# Replacements in a minibinder against an HTH hxlR-type domain-containing protein

The target is an HTH hxlR-type domain-containing protein from Hyphomicrobiales.

Target sequence: MDQQLTPIQACSSREILEEISGKWSVMALTVLAYGPCRFNALKRSLEGISQKALTDTLRRLERNGLVERHVLATSPVGVEYELTELGLSAKSLYCALHQWTAENRTTIHEARERFDGRST

Starting binder sequence: PGQDFEDAEEMYREVEEMAERSGNEEAREVLRQVRRLMRRIRDNPDSDDYEERIARLFELLMVAETLARQ

Predicted structure:
Amino acid sequence: MDQQLTPIQACSSREILEEISGKWSVMALTVLAYGPCRFNALKRSLEGISQKALTDTLRRLERNGLVERHVLATSPVGVEYELTELGLSAKSLYCALHQWTAENRTTIHEARERFDGRST
Amino acid sequence: PGQDFEDAEEMYREVEEMAERSGNEEAREVLRQVRRLMRRIRDNPDSDDYEERIARLFELLMVAETLARQ
């Protein structure tokens, strides 16, 4: 726990972090960083995601102000998603985390093996 | 049909309740389209375009939800 934060501020920050840091949240933000995207295109880009998981992820990101949903007045009617400015800034945070994990994968794996006893 | 169709049925009930509460007629019209598509999927769950129909079903539900929140 960061002792510079008050208990109330730490609890509030934790709730927000939990809302925006899910497995699919990071991936959805990454895809949307390349531009607005239709629901089906997102589904295809996030290999293995279920329709429900994608829907839940996008609702959560929208609720937290990271993503906007736009009804397209096309025939047939459709929906498109786009990052807000806040969503774009949050994507930068997850990109840094991803890069850090890629750079340290071996070290982390070795530490895990030591904890589990497999290296001995 | 499969788990995706069951998930769509669950979402349909959520969005239908939103649309009833809001009174939004455009959302209700989209939900009529959703019901027709759900019926077609039930009647022919082995069609070559099943995955396209499921994907369309979820897209329509998202449209209806957006309209119901206005």
């Amino acid at each position: 726990m960061d002792q510079q934060l008050t208990p109330i501020q730490a609890c509030s920050s934790r709730e927000i972090l939990e809302e925006i840091s899910g497995k699919w949240s990071v991936m959805a933000l990454t895809v949307l960083a390349y531009g607005p995207c239709r629901f089906n295109a997102l589904k295809r880009s996030l290999e293995g995601i279920s329709q429900k998981a994608l829907t839940d992820t996008l609702r959560r990101l929208e609720r937290n102000g990271l993503v906007e949903r736009h009804v397209l007045a096309t025939s047939p009617v459709g929906v498109e998603y786009e990052l807000t400015e806040l969503g774009l800034s949050a994507k930068s945070l997850y990109c840094a985390l991803h890069q850090w994990t890629a750079e340290n994968r071996t070290t982390i794996h070795e530490a895990r093996e030591r904890f589990d006893g497999r290296s001995t | 049909p499969g788990q995706d169709f069951e998930d769509a049925e669950e979402m349909y009930r959520e969005v239908e309740e939103m649309a009833e509460r809001s009174g939004n007629e455009e959302a209700r019209e989209v939900l009529r389209q959703v019901r027709r598509l759900m019926r077609r999927i039930r009647d022919n769950p082995d069609s070559d375009d099943y995955e396209e129909r499921i994907a369309r079903l979820f897209e329509l539900l998202m449209v209806a939800e957006t309209l119901a929140r206005q």

Every structure and every effect on binding described here is computed, not measured.

## Design 1: D4E

D4, in the binder's helix 1, only grazes target Q51. With D4E on the binder, predicted affinity roughly matches that of the running best, here the starting sequence. E4 brushes target S50 and Q51, so its extra length appears to add little. D4 stays.

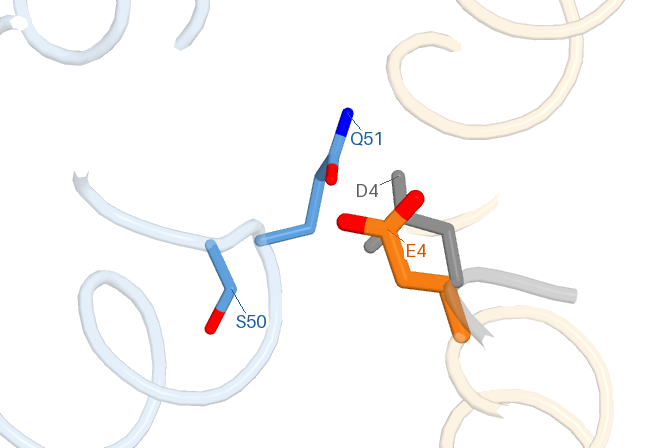
D4E beside target S50 and Q51, with the old side chain in gray, the new one in orange and target residues in blue. Only one of the repeated predictions is pictured each time, with dashes for its possible hydrogen bonds; the text counts only contacts that most of the models share.

## Design 2: A55E

Binder A55, in helix 3, lightly touches target N40 and Q51. The A55E variant is predicted to bind much like the running best. E55 forms a salt bridge with target R44, but the cost of stripping water from the charges may cancel the benefit. A55 is retained.

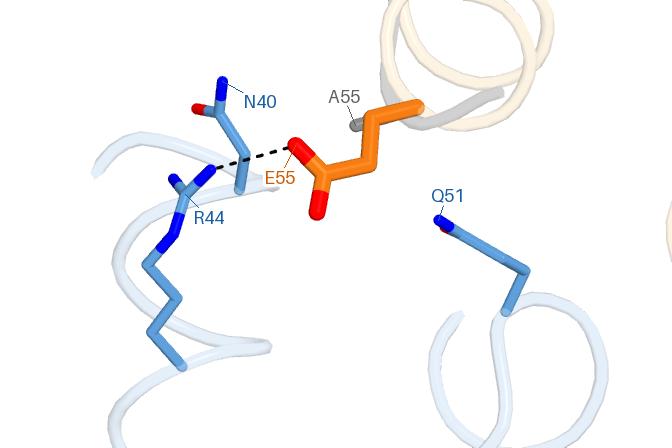
A55E with target N40, R44 and Q51.

## Design 3: E65I

Binder E65, in helix 3, forms salt bridges with target R59 and R69. E65I pushes predicted binding sharply downward. The complex cannot be modelled reliably, so the new contacts are unknown. Presumably isoleucine deprives the arginines of a needed countercharge. E65 stays.

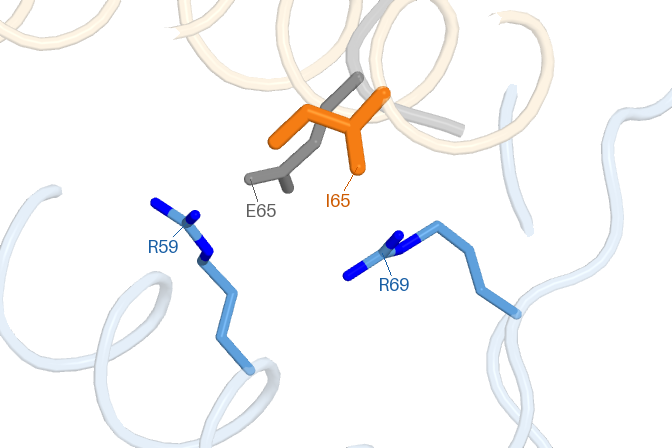
E65I with target R59 and R69.

## Design 4: E14I+E65H

Binder E14, in helix 1, makes a salt bridge with target R59, while E65 pairs with target R59 and R69. Relative to the running best, E14I+E65H is predicted to bind far worse, and it is dropped. No dependable binding arrangement emerges. Losing the charge at 65 could account for this alone, so the effect of E14I remains unknown.

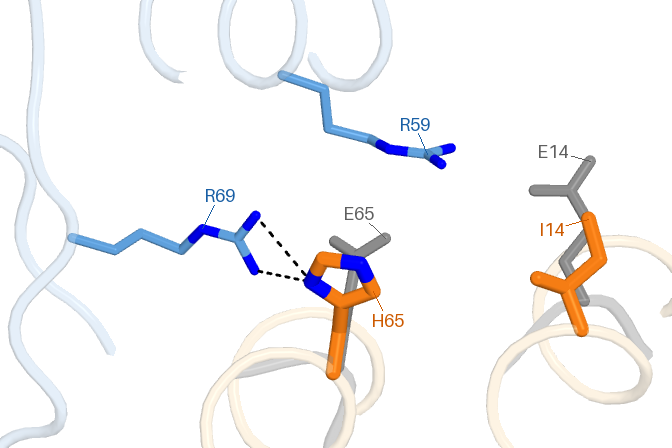
E14I+E65H with target R59 and R69.

## Design 5: D4N+L67Y

Binder D4 grazes target Q51, and L67, near the end of helix 3, has no consistent target contact. The D4N+L67Y variant is expected to engage the target more strongly than the running best does, and both replacements are carried forward.

N4 still only grazes Q51, whereas Y67 rests against target V71. The larger aromatic side chain plausibly extends the nonpolar interface, but neither replacement is tested alone, so the gain belongs to the pair.

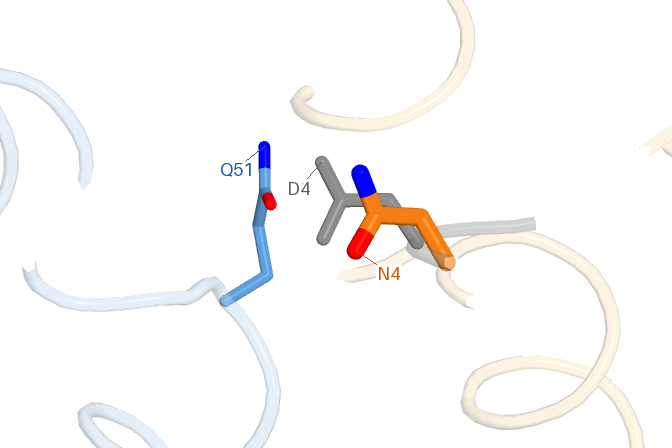
D4N with target Q51.

## Design 6: M62W

Binder M62, in helix 3, lies against target T55, R69 and Y81, and its backbone hydrogen-bonds to that arginine. M62W on the binder sends computed binding far below the running best. The variant cannot be placed on the target with confidence. The rigid indole ring is probably too bulky for this site, and M62 stays.

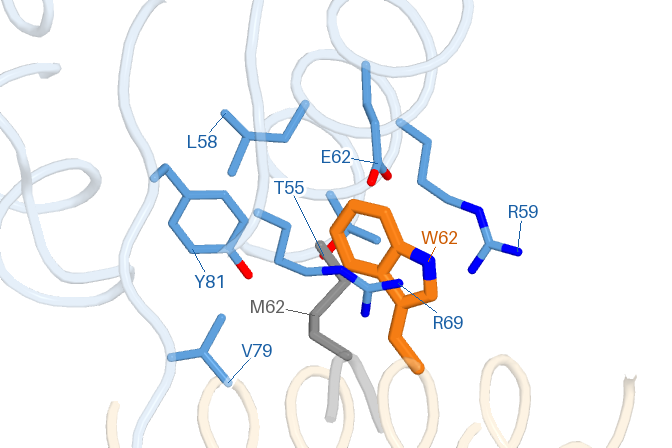
M62W with target T55, L58, R59, E62, R69, V79 and Y81.

## Design 7: F58H

Binder F58, in helix 3, sits against target F39 and Q51. With F58H, predicted affinity decreases relative to the running best. H58 touches the same residues, so the contacts alone do not explain the loss. A smaller, more polar ring may be a poorer partner for F39. The replacement is discarded.

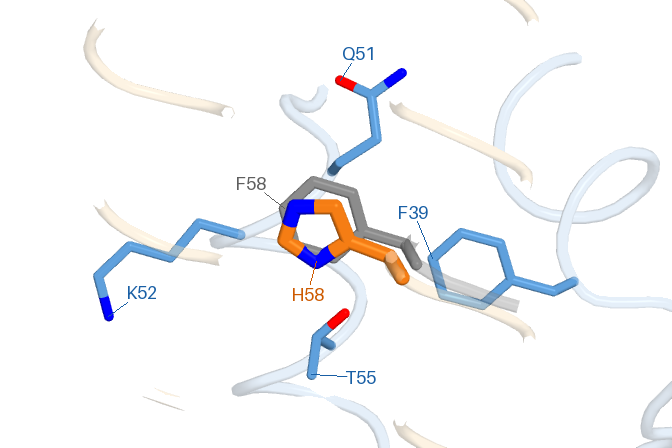
F58H with target F39, Q51, K52 and T55.

## Design 8: R56Y

Binder R56, in helix 3, meets a target loop, leaning on P76 and hydrogen-bonding to the backbone of V77. The R56Y variant is essentially no different from the running best in modelled binding. Y56 keeps the proline contact but loses the hydrogen bond, which suggests that this bond contributes little. R56 remains.

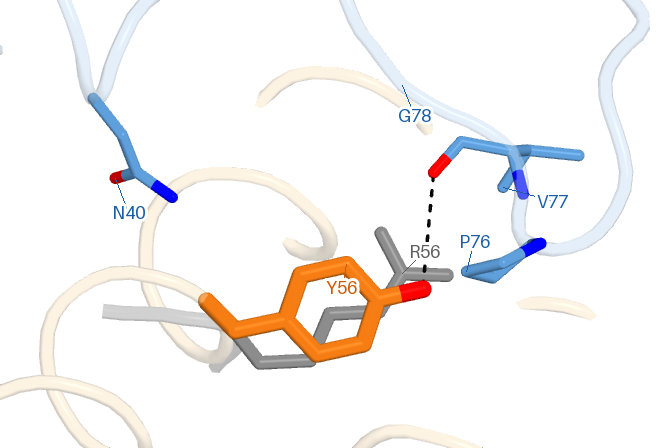
R56Y with target N40, P76, V77 and G78.

## Design 9: F58W

Binder F58 again starts in contact with target F39 and Q51. F58W pushes predicted binding upward and joins the running best.

W58 keeps both contacts and also reaches target K52, while the backbone of binder A55 gains a hydrogen bond to target N40. In exchange, binder E59 loses its hydrogen bond to the backbone of target V79, and binder M62 no longer packs against target R69 or Y81. The order of histidine, phenylalanine and tryptophan suggests that this site rewards a broad, largely nonpolar ring.

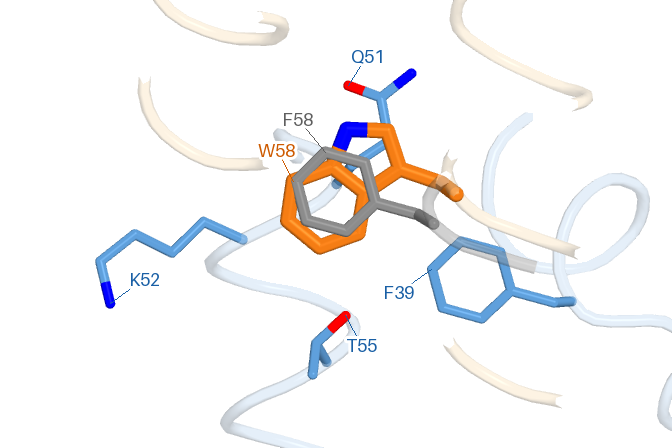
F58W with target F39, Q51, K52 and T55.

## Design 10: E17A

Binder E17, in helix 1, makes no lasting contact with the target. Relative to the running best, E17A is predicted to bind about the same. A17 makes none either, so the position probably lies outside the interface. E17 stays.

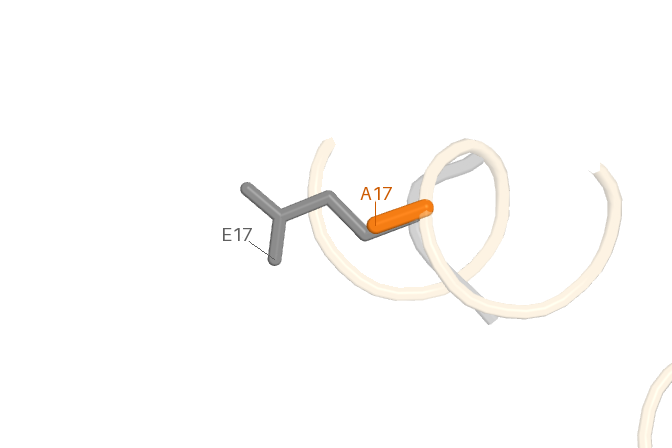
E17A, with no target residue near enough to be drawn.

## Design 11: I54L+E65R

In the binder's helix 3, I54 now only skims target Q51, while E65 bridges target R59 and R69 and lies against the latter. The I54L+E65R variant is expected to engage the target far less strongly than the running best does, and neither replacement is kept.

The modelled complex is too uncertain to give contacts. A positive charge facing the target's arginines is the likely problem, although a contribution from I54L cannot be excluded.

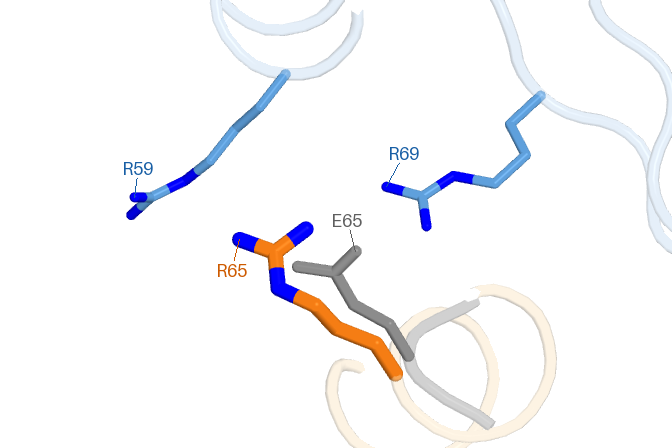
E65R with target R59 and R69.

## Design 12: M11L

Binder M11, in helix 1, rests on target T55 and R59. M11L on the binder leaves computed binding about level with the running best. The shorter leucine only brushes those residues, so close packing here seems dispensable. M11 is retained.

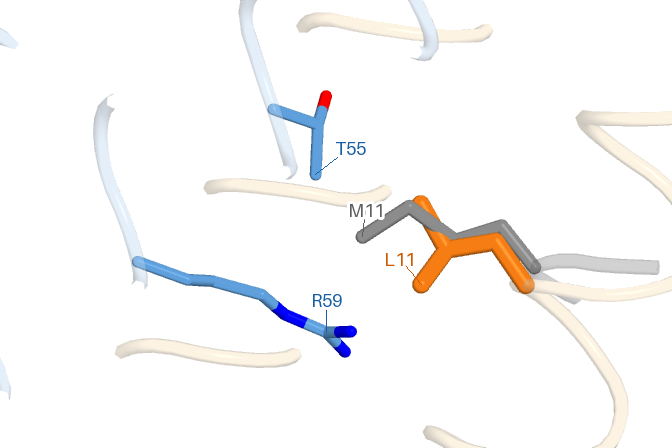
M11L with target T55 and R59.

## Design 13: M62Q

In the running best, binder M62 now contacts target F39, T55 and V79. With M62Q, predicted affinity increases, and this design becomes the running best.

Q62 still fits against target F39 and V79 and forms hydrogen bonds to target T55 and Y81. Glutamine is close to methionine in size but ends in an amide, so it probably fills the same space while giving those hydroxyl groups a polar partner.

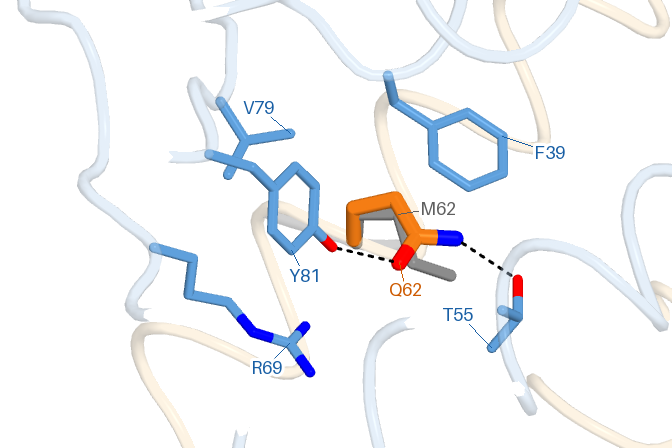
M62Q with target F39, T55, R69, V79 and Y81.

## Design 14: R56P

Binder R56 still touches target P76 and hydrogen-bonds to the backbone of V77. The R56P variant is predicted to be about as strong a binder as the running best, and it is not adopted.

P56 gives up both contacts and just reaches target N40. Meanwhile, binder E59 settles against target V79 and bonds to its backbone, and the backbone of binder Q62 gains a hydrogen bond to target R69. These gains may offset the losses and proline's usual cost in a helix.

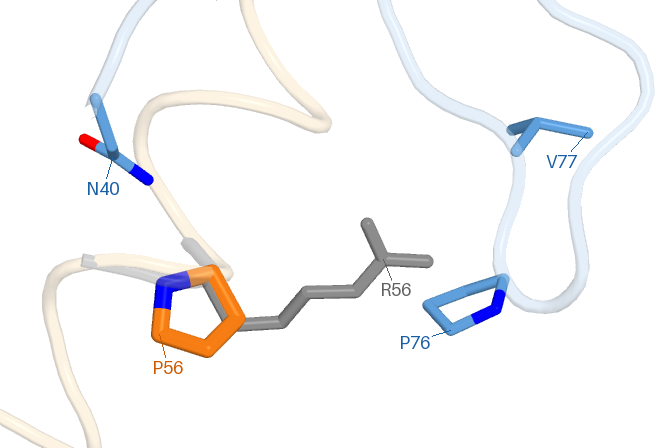
R56P with target N40, P76 and V77.

## Design 15: E65D

Binder E65 pairs with target R59 and R69 and also lies along the latter. E65D moves predicted binding essentially nowhere. D65 preserves these interactions, and binder T66 gains a hydrogen bond to target R69. Given the isoleucine, histidine and arginine designs, negative charge appears to matter more here than length. E65 stays.

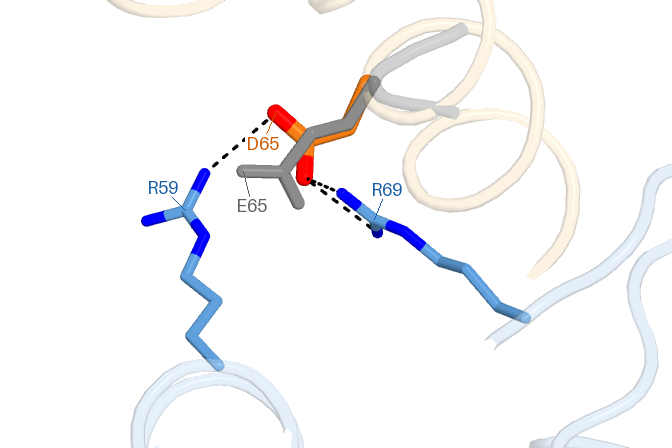
E65D with target R59 and R69.

## Design 16: D7P

Binder D7, early in helix 1, touches target K52. Relative to the running best, D7P is expected to bind about the same. P7 keeps that contact, and because the aspartate forms no salt bridge with the lysine, its charge may be expendable. D7 remains.

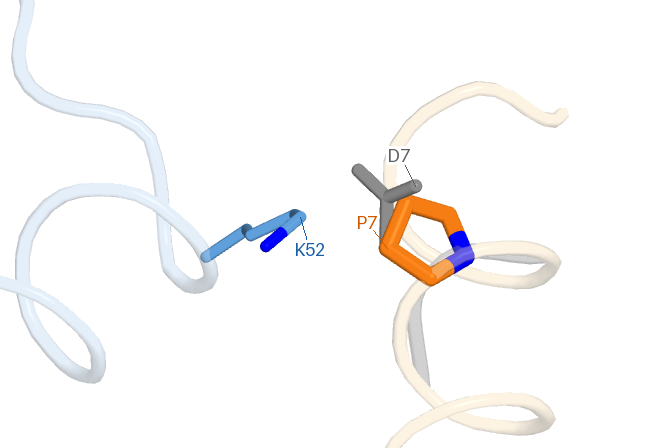
D7P with target K52.

## Design 17: Q62N

Binder Q62 contacts target F39 and V79 and hydrogen-bonds to target T55 and Y81. The Q62N variant is predicted to engage the target about as strongly as the running best does. The shorter N62 loses V79 but keeps F39 and the hydrogen bonds, which points to the amide as the useful feature. Q62 stays.

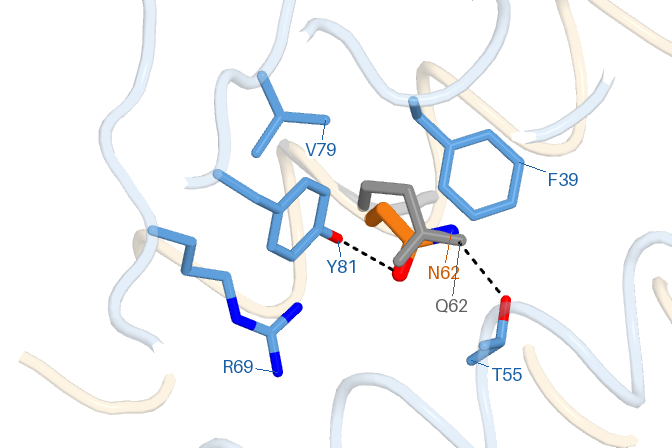
Q62N with target F39, T55, R69, V79 and Y81.

## The final design: D4N+F58W+M62Q+L67Y

The overall best is design 13. It is predicted to bind far better than the starting binder, and its interface is modelled with confidence.

Final binder sequence: PGQNFEDAEEMYREVEEMAERSGNEEAREVLRQVRRLMRRIRDNPDSDDYEERIARLWELLQVAETYARQ

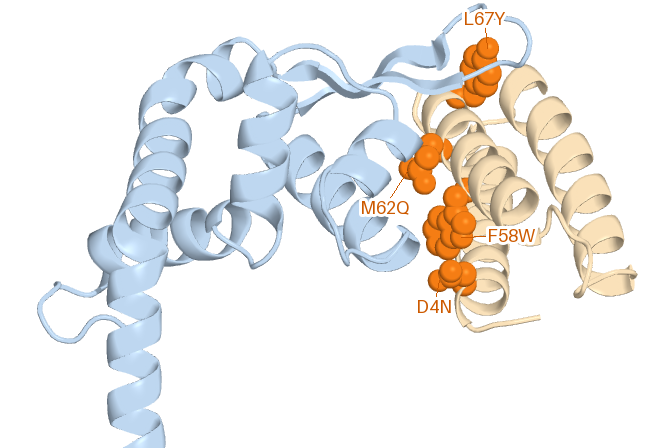
The whole final complex, with the target in pale blue, the binder in pale orange and side chains that differ from the start as orange spheres.

## What this target wants from a binder

The predictions favor an interface carried mainly by the binder's helix 3. At position 58 they favor a large aromatic ring against target F39, Q51 and K52, with tryptophan the best of those tried. At 62 they favor an amide, glutamine or asparagine, that can hydrogen-bond to target T55 and Y81. At 65 they favor an acid, glutamate or aspartate, facing target R59 and R69.

Tyrosine at 67, against target V71, may help, though it is tested only together with D4N. The final model also keeps salt bridges from binder E14 to target R59 and from binder E59 to target R38, and it seats binder V63 against target V71, V77, G78 and V79. No design isolates their contributions.

Binder positions 4, 7, 11, 17, 55 and 56 tolerate the single replacements tried, with little predicted change even when a salt bridge is gained or a hydrogen bond is lost. What the predictions disfavor is a small polar ring at 58, a bulky ring at 62 and the loss of negative charge at 65.